Scientist: The target is a winged helix DNA-binding domain-containing protein from Gemmata.

Target sequence: MTDREKQPESEDAGRFAYEGLDPVLHSKARIGILTALATHPDGLSFADLTRLCSLTDGNLSRHLDTLAKTEDSKPALVKITKTFQNRRPLTTVVLTSSGRKRFREYLAHLEQVLHDAAEEADATDTAKGKTRPGLAGA

Starting minibinder: PGSSSRSRRIRRILRAMMKELRSGLREFREYIREQEEAEERNPEYAESEGSELSELESPFLFLVIQSSADVIDVVLEMRKEERKRRKQ

Folding the sequences together gives this model.
Amino acid sequence: MTDREKQPESEDAGRFAYEGLDPVLHSKARIGILTALATHPDGLSFADLTRLCSLTDGNLSRHLDTLAKTEDSKPALVKITKTFQNRRPLTTVVLTSSGRKRFREYLAHLEQVLHDAAEEADATDTAKGKTRPGLAGA
Amino acid sequence: PGSSSRSRRIRRILRAMMKELRSGLREFREYIREQEEAEERNPEYAESEGSELSELESPFLFLVIQSSADVIDVVLEMRKEERKRRKQ
Repeated sequence: MTDREKQPESEDAGRFAYEGLDPVLHSKARIGILTALATHPDGLSFADLTRLCSLTDGNLSRHLDTLAKTEDSKPALVKITKTFQNRRPLTTVVLTSSGRKRFREYLAHLEQVLHDAAEEADATDTAKGKTRPGLAGA
Repeated sequence: PGSSSRSRRIRRILRAMMKELRSGLREFREYIREQEEAEERNPEYAESEGSELSELESPFLFLVIQSSADVIDVVLEMRKEERKRRKQ
């Protein structure tokens, strides 16, 4: 005869783990930048990014610095290349291979949050719509 | 009309939106994965494939991603308010 092990109350903990959304990526501005770069794999100029993302030069510059930083175990999400074209500076930004993977994972995380919320809503409506009246009249 | 009727209508709209947004997110993730796979086959891939952008696809993708973030913020706020109601 063995003692019953207690049930972990935390089994539902983390079911809606949206709190684990990467704060570097979970930013309206940075999502827009990453979307533009993901749809242009060969890169975009700084000017193209300000236009596509509707950002000021200063705001875009700060967000690109954030995306270009490397941290201990996290490679940079973008690569910034500065060249000259017709004797004028040209700043080009490209999504790195690591950045593409991390952005895809972030999108998968968004999908999971939306899936869980939709399942919760479906269960609520299904319970109400599937509540069969008993044969109480009988 | 009870407030529960309006709340139910809002949940139905959000549910429908969430399902459409999930579909768009899935499509975009597949697009990104195809780029990853193409790059693995040819490290110089970034020049010729996946560089084409249609006006329809790009604005649509921006809409999907931005709307997903907004819907998630709404969902989080609704759960926060529901927790407050259960504690009262």

The structures and the effect of every edit are computed predictions, not measurements.

The first round changes the binder's F to Y at position 28 and F to Q at position 62. What happens?

Colleague: F28 lies against the target's T35, A38, T39, F103 and L107, and F62 against its G32, T35 and A36. The pair comes out behind in the prediction and is dropped. Y28 hydrogen-bonds to the T35 backbone but loses A38, and Q62 loses A36. Added polarity may suit this largely nonpolar surface poorly, though either edit could be responsible.

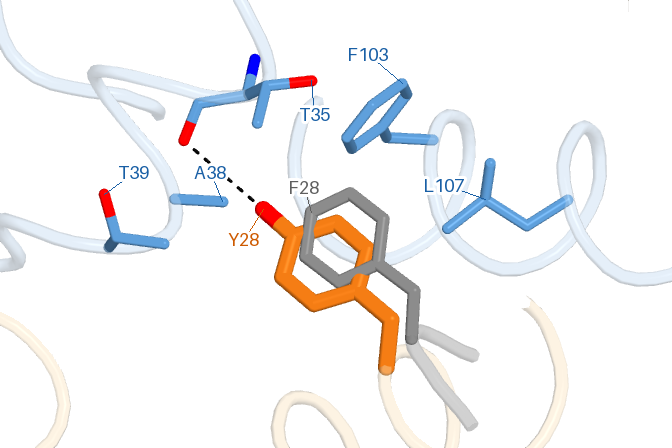
F to Y at binder position 28, near T35, F103 and L107, with the old side chain gray, the new one orange and target residues blue. Only one of the repeated predictions is pictured each time, with dashes for its possible hydrogen bonds; some don't hold up in repeat predictions, and the text doesn't count them.

Scientist: What about R to A at position 22?

Colleague: R22, in the binder's first helix, rests on the target's L114 and H115. Alanine comes out ahead, and this design becomes the reference. A22 keeps only L114, so perhaps a long, charged side chain costs more there than its contacts return.

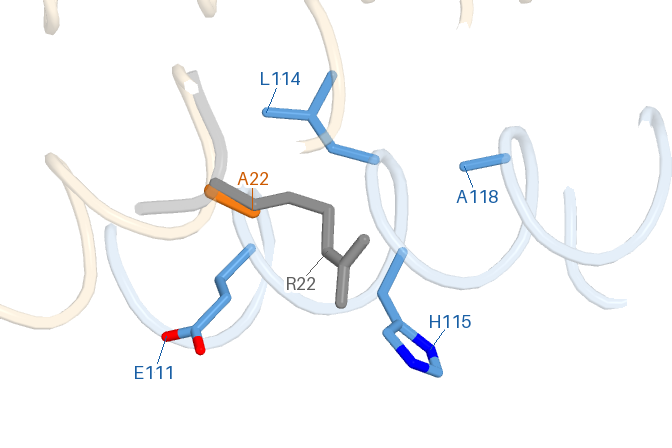
R to A at binder position 22, with target E111, L114 and H115.

Scientist: Next are R to A at position 11 and L to F at position 25.

Colleague: R11 forms a salt bridge with the target's D125, and L25 sits on its L110 and E111. This variant falls far behind and is discarded. A11 has no lasting contact, while F25 also reaches L114. Contacts shift along the binder's second helix, where I65 loses the target's I31. The ring may be crowding the interface, but the lost salt bridge clouds that reading.

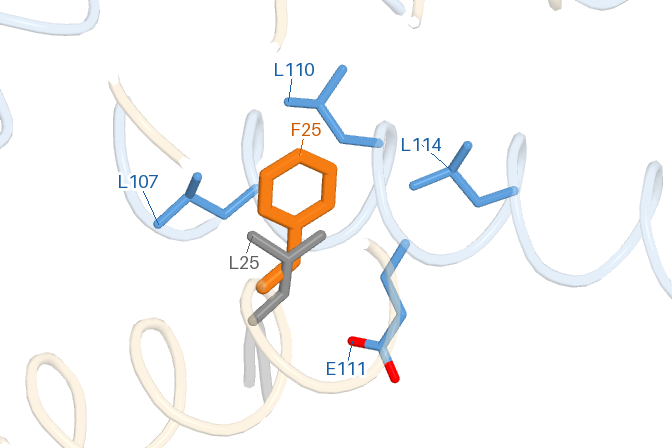
L to F at binder position 25, with target L110, E111 and L114.

Scientist: And R to A at position 15, with R to M at position 29?

Colleague: R15 pairs with the target's D122 and D125. R29 lies along its R104, L107 and A108 and pairs with E111. The prediction puts the variant ahead, so both edits enter the reference. A15 only grazes the target, while M29 keeps all the arginine's neighbours without the salt bridge. Methionine may pack there while avoiding repulsion from R104, though the credit can't be divided.

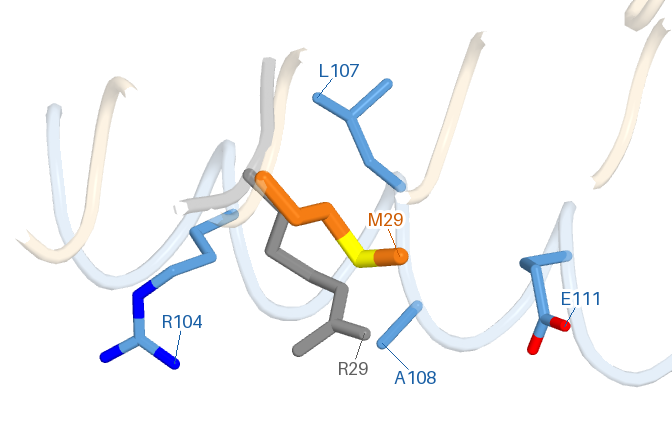
R to M at binder position 29, with target R104, L107, A108 and E111.

Scientist: How does L to K at position 25 fare?

Colleague: That leucine contacts the target's L110 and E111. Lysine comes out far behind, so leucine stays. The binder no longer has a reliable predicted placement. Although E111 offers an opposite charge, the likely problem is burying lysine's charge beside L110.

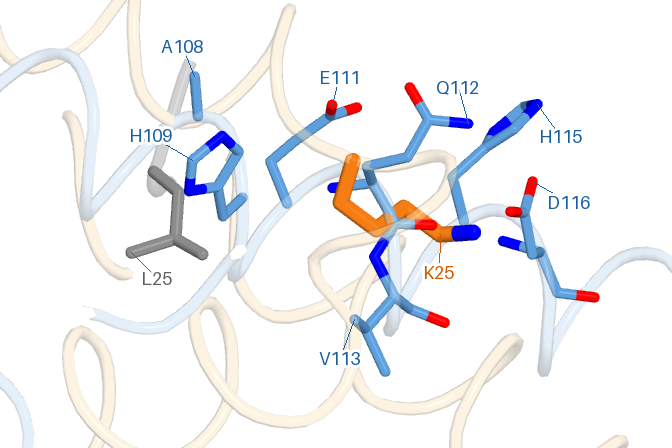
L to K at binder position 25, laid onto the earlier pose, near target A108, E111 and H115.

Scientist: Then L to V at position 76?

Colleague: L76, in the second helix, leans on the target's loop residue Y18. The result is level with the reference, which stands. Valine still reaches Y18, so a shorter nonpolar side chain seems sufficient.

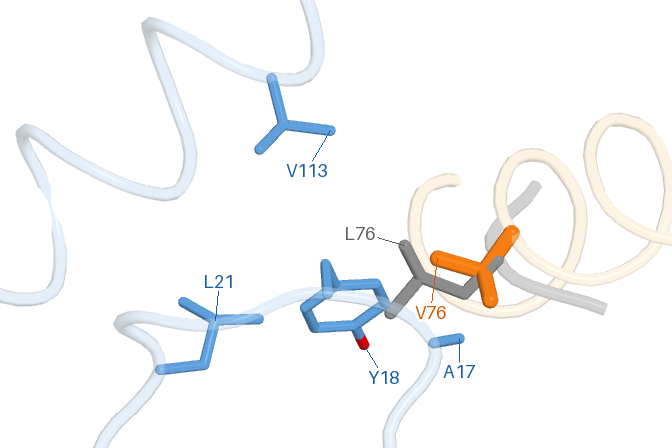
L to V at binder position 76, with target Y18, L21 and V113.

Scientist: Suppose L to K at position 25 comes with I to M at position 65.

Colleague: L25 meets the target's L110 and E111, and I65 its I31 and L107. The pair lands far behind and is rejected, again with no trustworthy pose. Lysine did that alone, so we learn only that methionine doesn't rescue it.

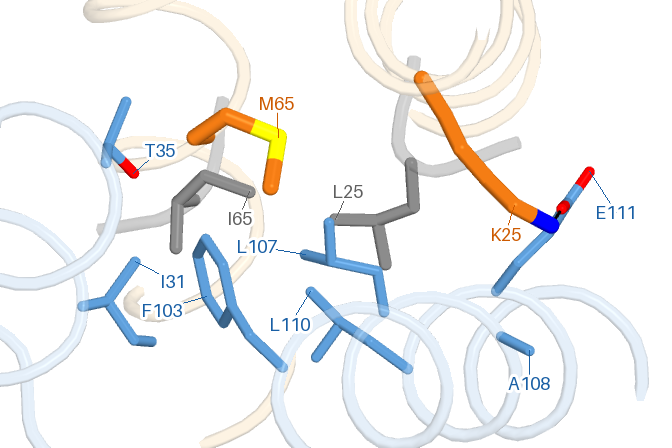
L to K at binder position 25 and I to M at 65, with target I31, L107, L110 and E111.

Scientist: What does P to F at position 1 do?

Colleague: P1, at the binder's tip, has no consistent target contact. The prediction is essentially unchanged, and the edit isn't kept. Phenylalanine finds no partner either, although the binder's L53 now touches the target's T39.

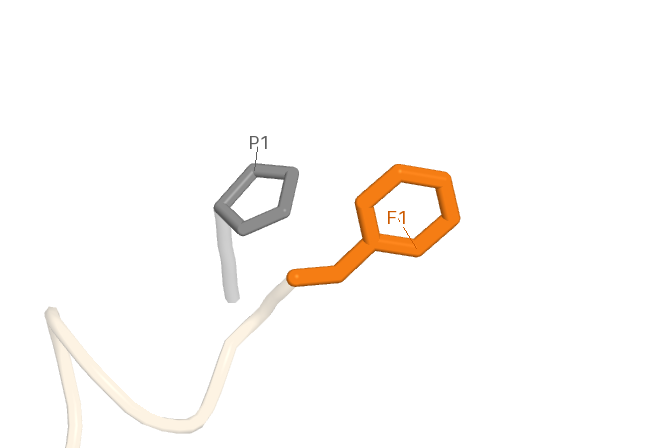
P to F at binder position 1, with the old binder laid onto the new pose and no target residue close enough to draw.

Scientist: Now A to N at position 22 and E to Q at position 36.

Colleague: A22 brushes the target's E111 and L114. E36 lies against its R100 and R104, forming a salt bridge with the latter. Together they come out behind, and neither is retained. N22 presses closer, Q36 keeps only R100, and the binder's E39 loses its hydrogen bond to the target's S97. Removing an acid beside those arginines may hurt, as may a larger polar group at 22.

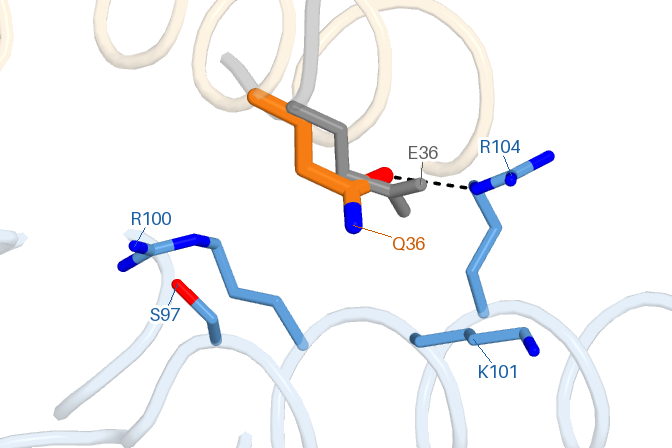
E to Q at binder position 36, with target S97, R100 and R104.

Scientist: What about L to S at position 53?

Colleague: This loop leucine has no stable hold on the target in the reference. Serine comes out even and isn't adopted. It makes no steady contact either, which probably explains the tolerance.

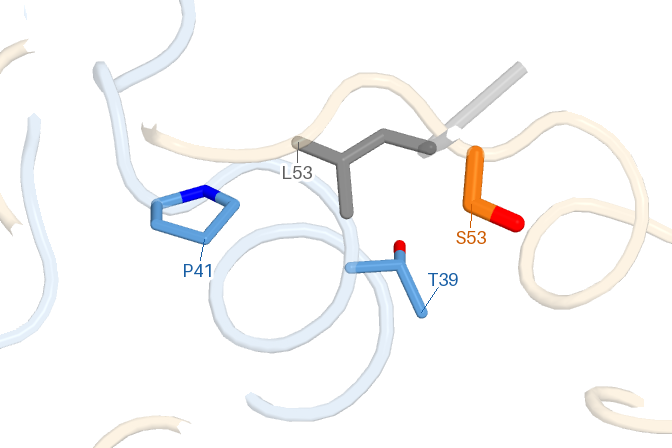
L to S at binder position 53, with target T39 and P41.

Scientist: And Y to F at position 31?

Colleague: Y31 skims the target's A38 and T39. The designs finish about level, so tyrosine remains. Phenylalanine skims the same residues, suggesting the hydroxyl contributes little.

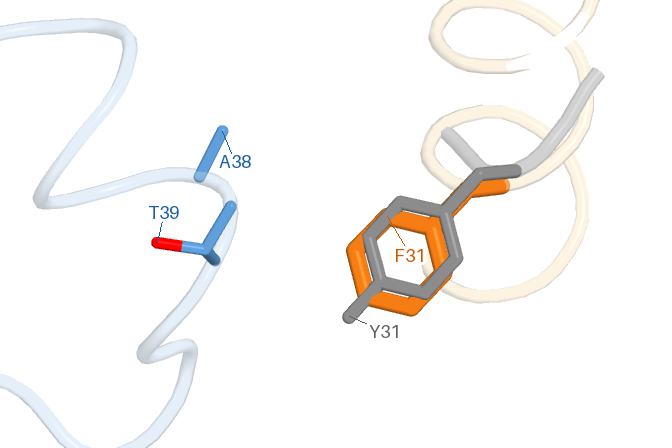
Y to F at binder position 31, with target A38 and T39.

Scientist: How about K to V at position 80?

Colleague: K80, late in the second helix, makes no regular contact. Valine comes out neither ahead nor behind, and the reference holds. It grazes the target's R15 and Y18, apparently too lightly to matter.

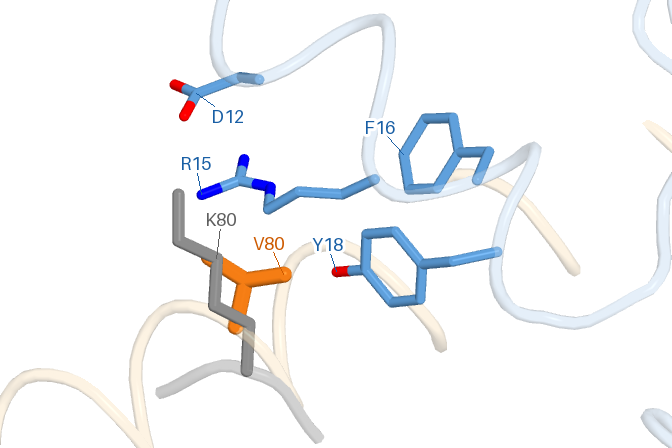
K to V at binder position 80, with target R15 and Y18.

Scientist: The next round has R to A at position 8 and L to N at position 21.

Colleague: R8 just reaches the target's D125, and L21 its L114. The prediction places this pair behind, so it is set aside. The same faint contacts persist and don't explain the loss. Asparagine favors helices less than leucine does, which could matter, but the edits aren't separated.

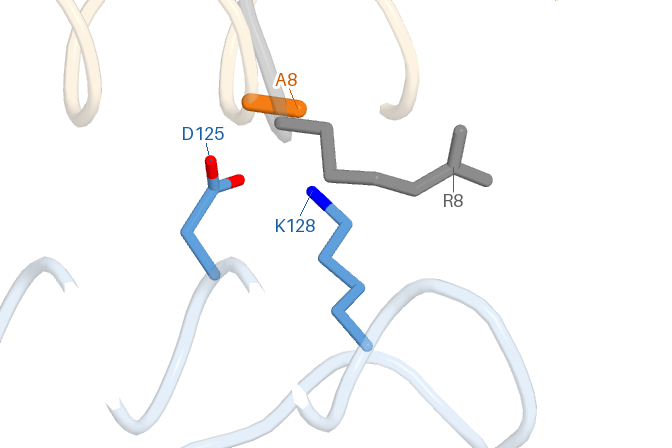
R to A at binder position 8, with target D125 and K128.

Scientist: What follows from E to L at position 39 and S to A at position 58?

Colleague: E39 hydrogen-bonds to the target's S97 and forms a salt bridge with R100. S58 lightly touches its T39 and H40. The outcome is a tie, and neither edit is kept. L39 merely brushes R100, and A58 brushes the target's L52. E39's polar links look dispensable, unless other changes, such as the binder's A46 meeting the target's P41, compensate.

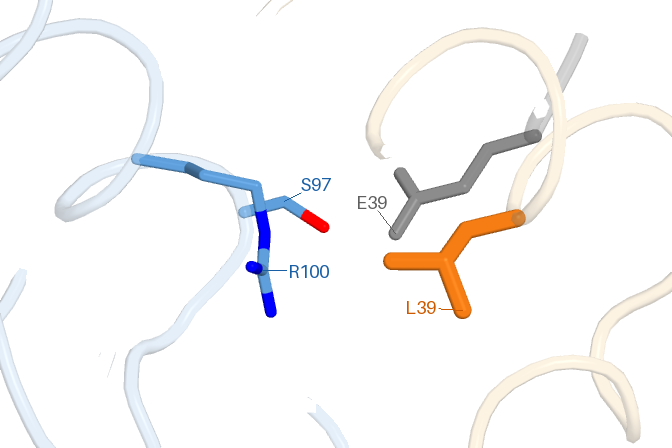
E to L at binder position 39, with target S97 and R100.

Scientist: Then L to F at position 53 and L to I at position 56?

Colleague: Neither leucine engages the target consistently. The variant comes out even, leaving the reference in place. The replacements find no steady partners, so these positions probably have little bearing on the interface.

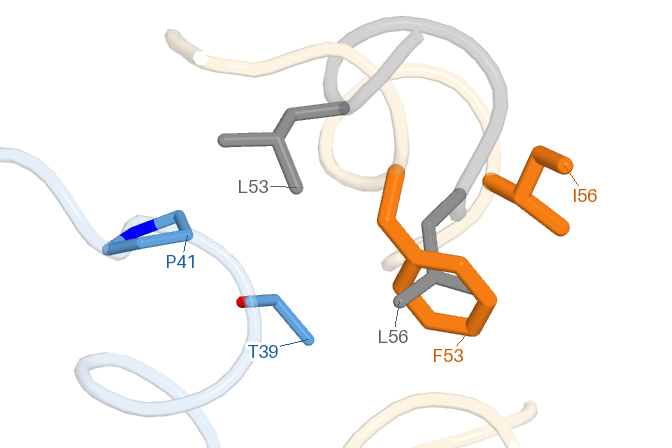
L to F at binder position 53 and L to I at 56, with target T39 and P41.

Scientist: What about P to F at position 1 with S to V at position 58?

Colleague: P1 has no steady partner, and S58, early in the second helix, grazes the target's T39 and H40. This combination comes out ahead and becomes the reference. F1 stays free, V58 grazes T39, and the binder's L53 settles on T39 too. Since F1 alone made no difference, valine is the likely contributor, possibly in combination with it. Its slight contact doesn't explain the gain.

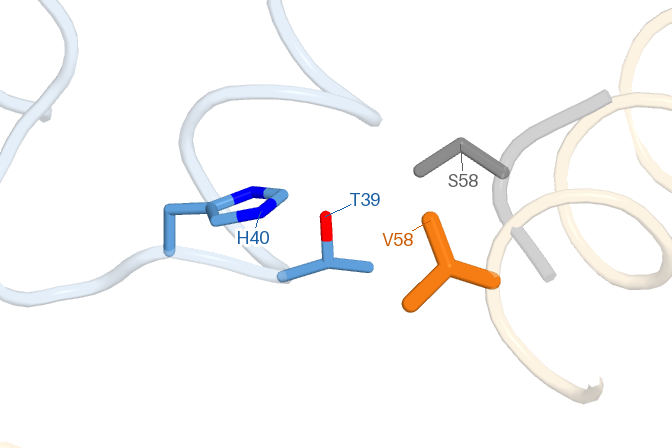
S to V at binder position 58, with target T39 and H40.

Scientist: And R to L at position 11 with R to A at position 86?

Colleague: R11 now only brushes the target's A121 and T124, and R86 has no steady contact. The prediction shows no real change, so both arginines stay. L11 rests on the target's T124 and D125, A86 remains free, and the binder's R8 pairs with D125. R11 therefore seems replaceable here, which points suspicion toward F25 in the earlier pair.

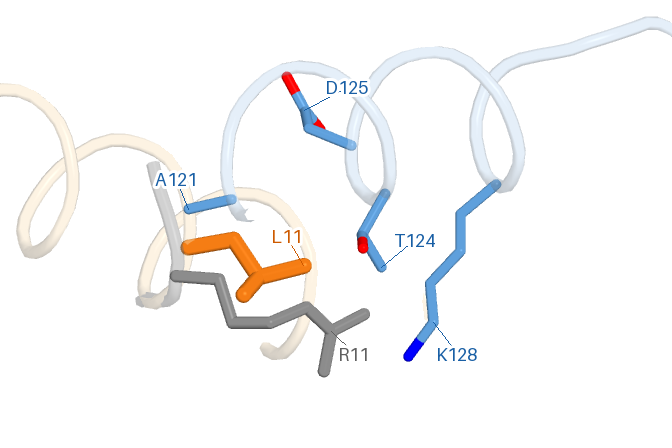
R to L at binder position 11, with target A121, T124 and D125.

Scientist: What happens with F to A at position 62?

Colleague: F62 covers the target's G32, T35 and A36. Alanine comes out level and isn't carried forward. It keeps only T35, but the binder's V58 reaches A36 and its E55 pairs with the target's R51, perhaps compensating. That makes Y28 the stronger suspect in the first round, though glutamine at 62 could behave differently from alanine.

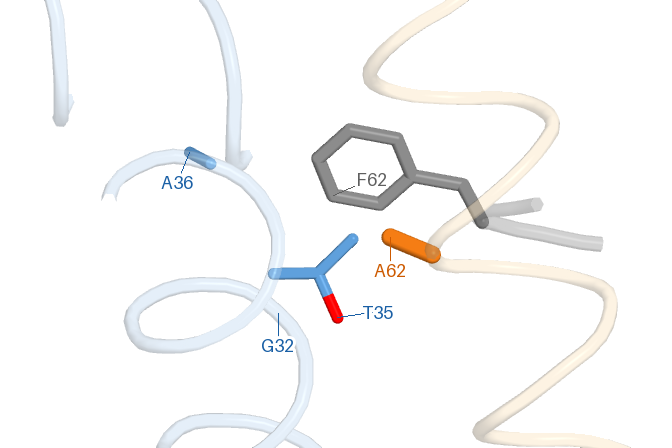
F to A at binder position 62, with target G32, T35 and A36.

Scientist: Which design is best overall?

Colleague: The one carrying P to F at position 1, R to A at positions 15 and 22, R to M at position 29 and S to V at position 58. It comes out far ahead of the start in the prediction, with a confidently modelled interface.

Final sequence: FGSSSRSRRIRRILAAMMKELASGLREFMEYIREQEEAEERNPEYAESEGSELSELEVPFLFLVIQSSADVIDVVLEMRKEERKRRKQ

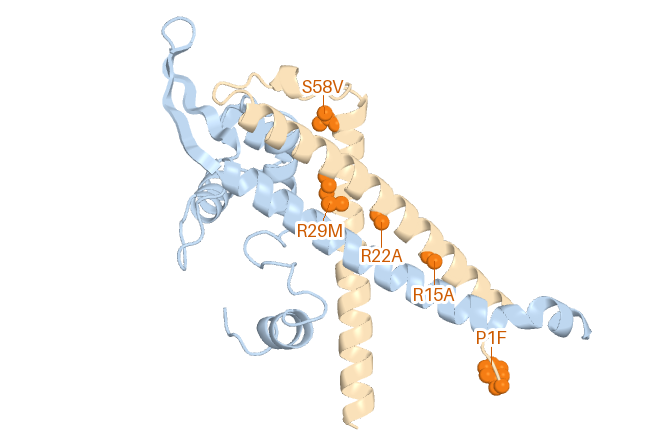
The final complex, with the target pale blue, the binder pale orange and side chains that differ from the start as orange spheres.

Scientist: So what does this target want from a binder?

Colleague: The predictions favor nonpolar side chains against the target's helices, especially around L107, L110 and L114. Leucine at binder position 25 has the clearest support. The binder's M18, F28, I32, I65 and I72 complete the modelled core, though none is edited alone. Alanine is favored at 22, and more tentatively methionine at 29 and valine at 58.

Around that core, the binder's E36 complements the target's R104, D70 its K28, and R79 its E120, but their individual worth is unproven. Positions 31, 53, 62, 76 and 80 tolerate the substitutions tried.

The predictions argue most strongly against lysine at 25, and less certainly against a bulky ring there, a hydroxyl on the ring at 28, asparagine at 21 or 22, and losing the acid at 36. More salt bridges need not mean better predicted binding, since one gain comes from giving some up.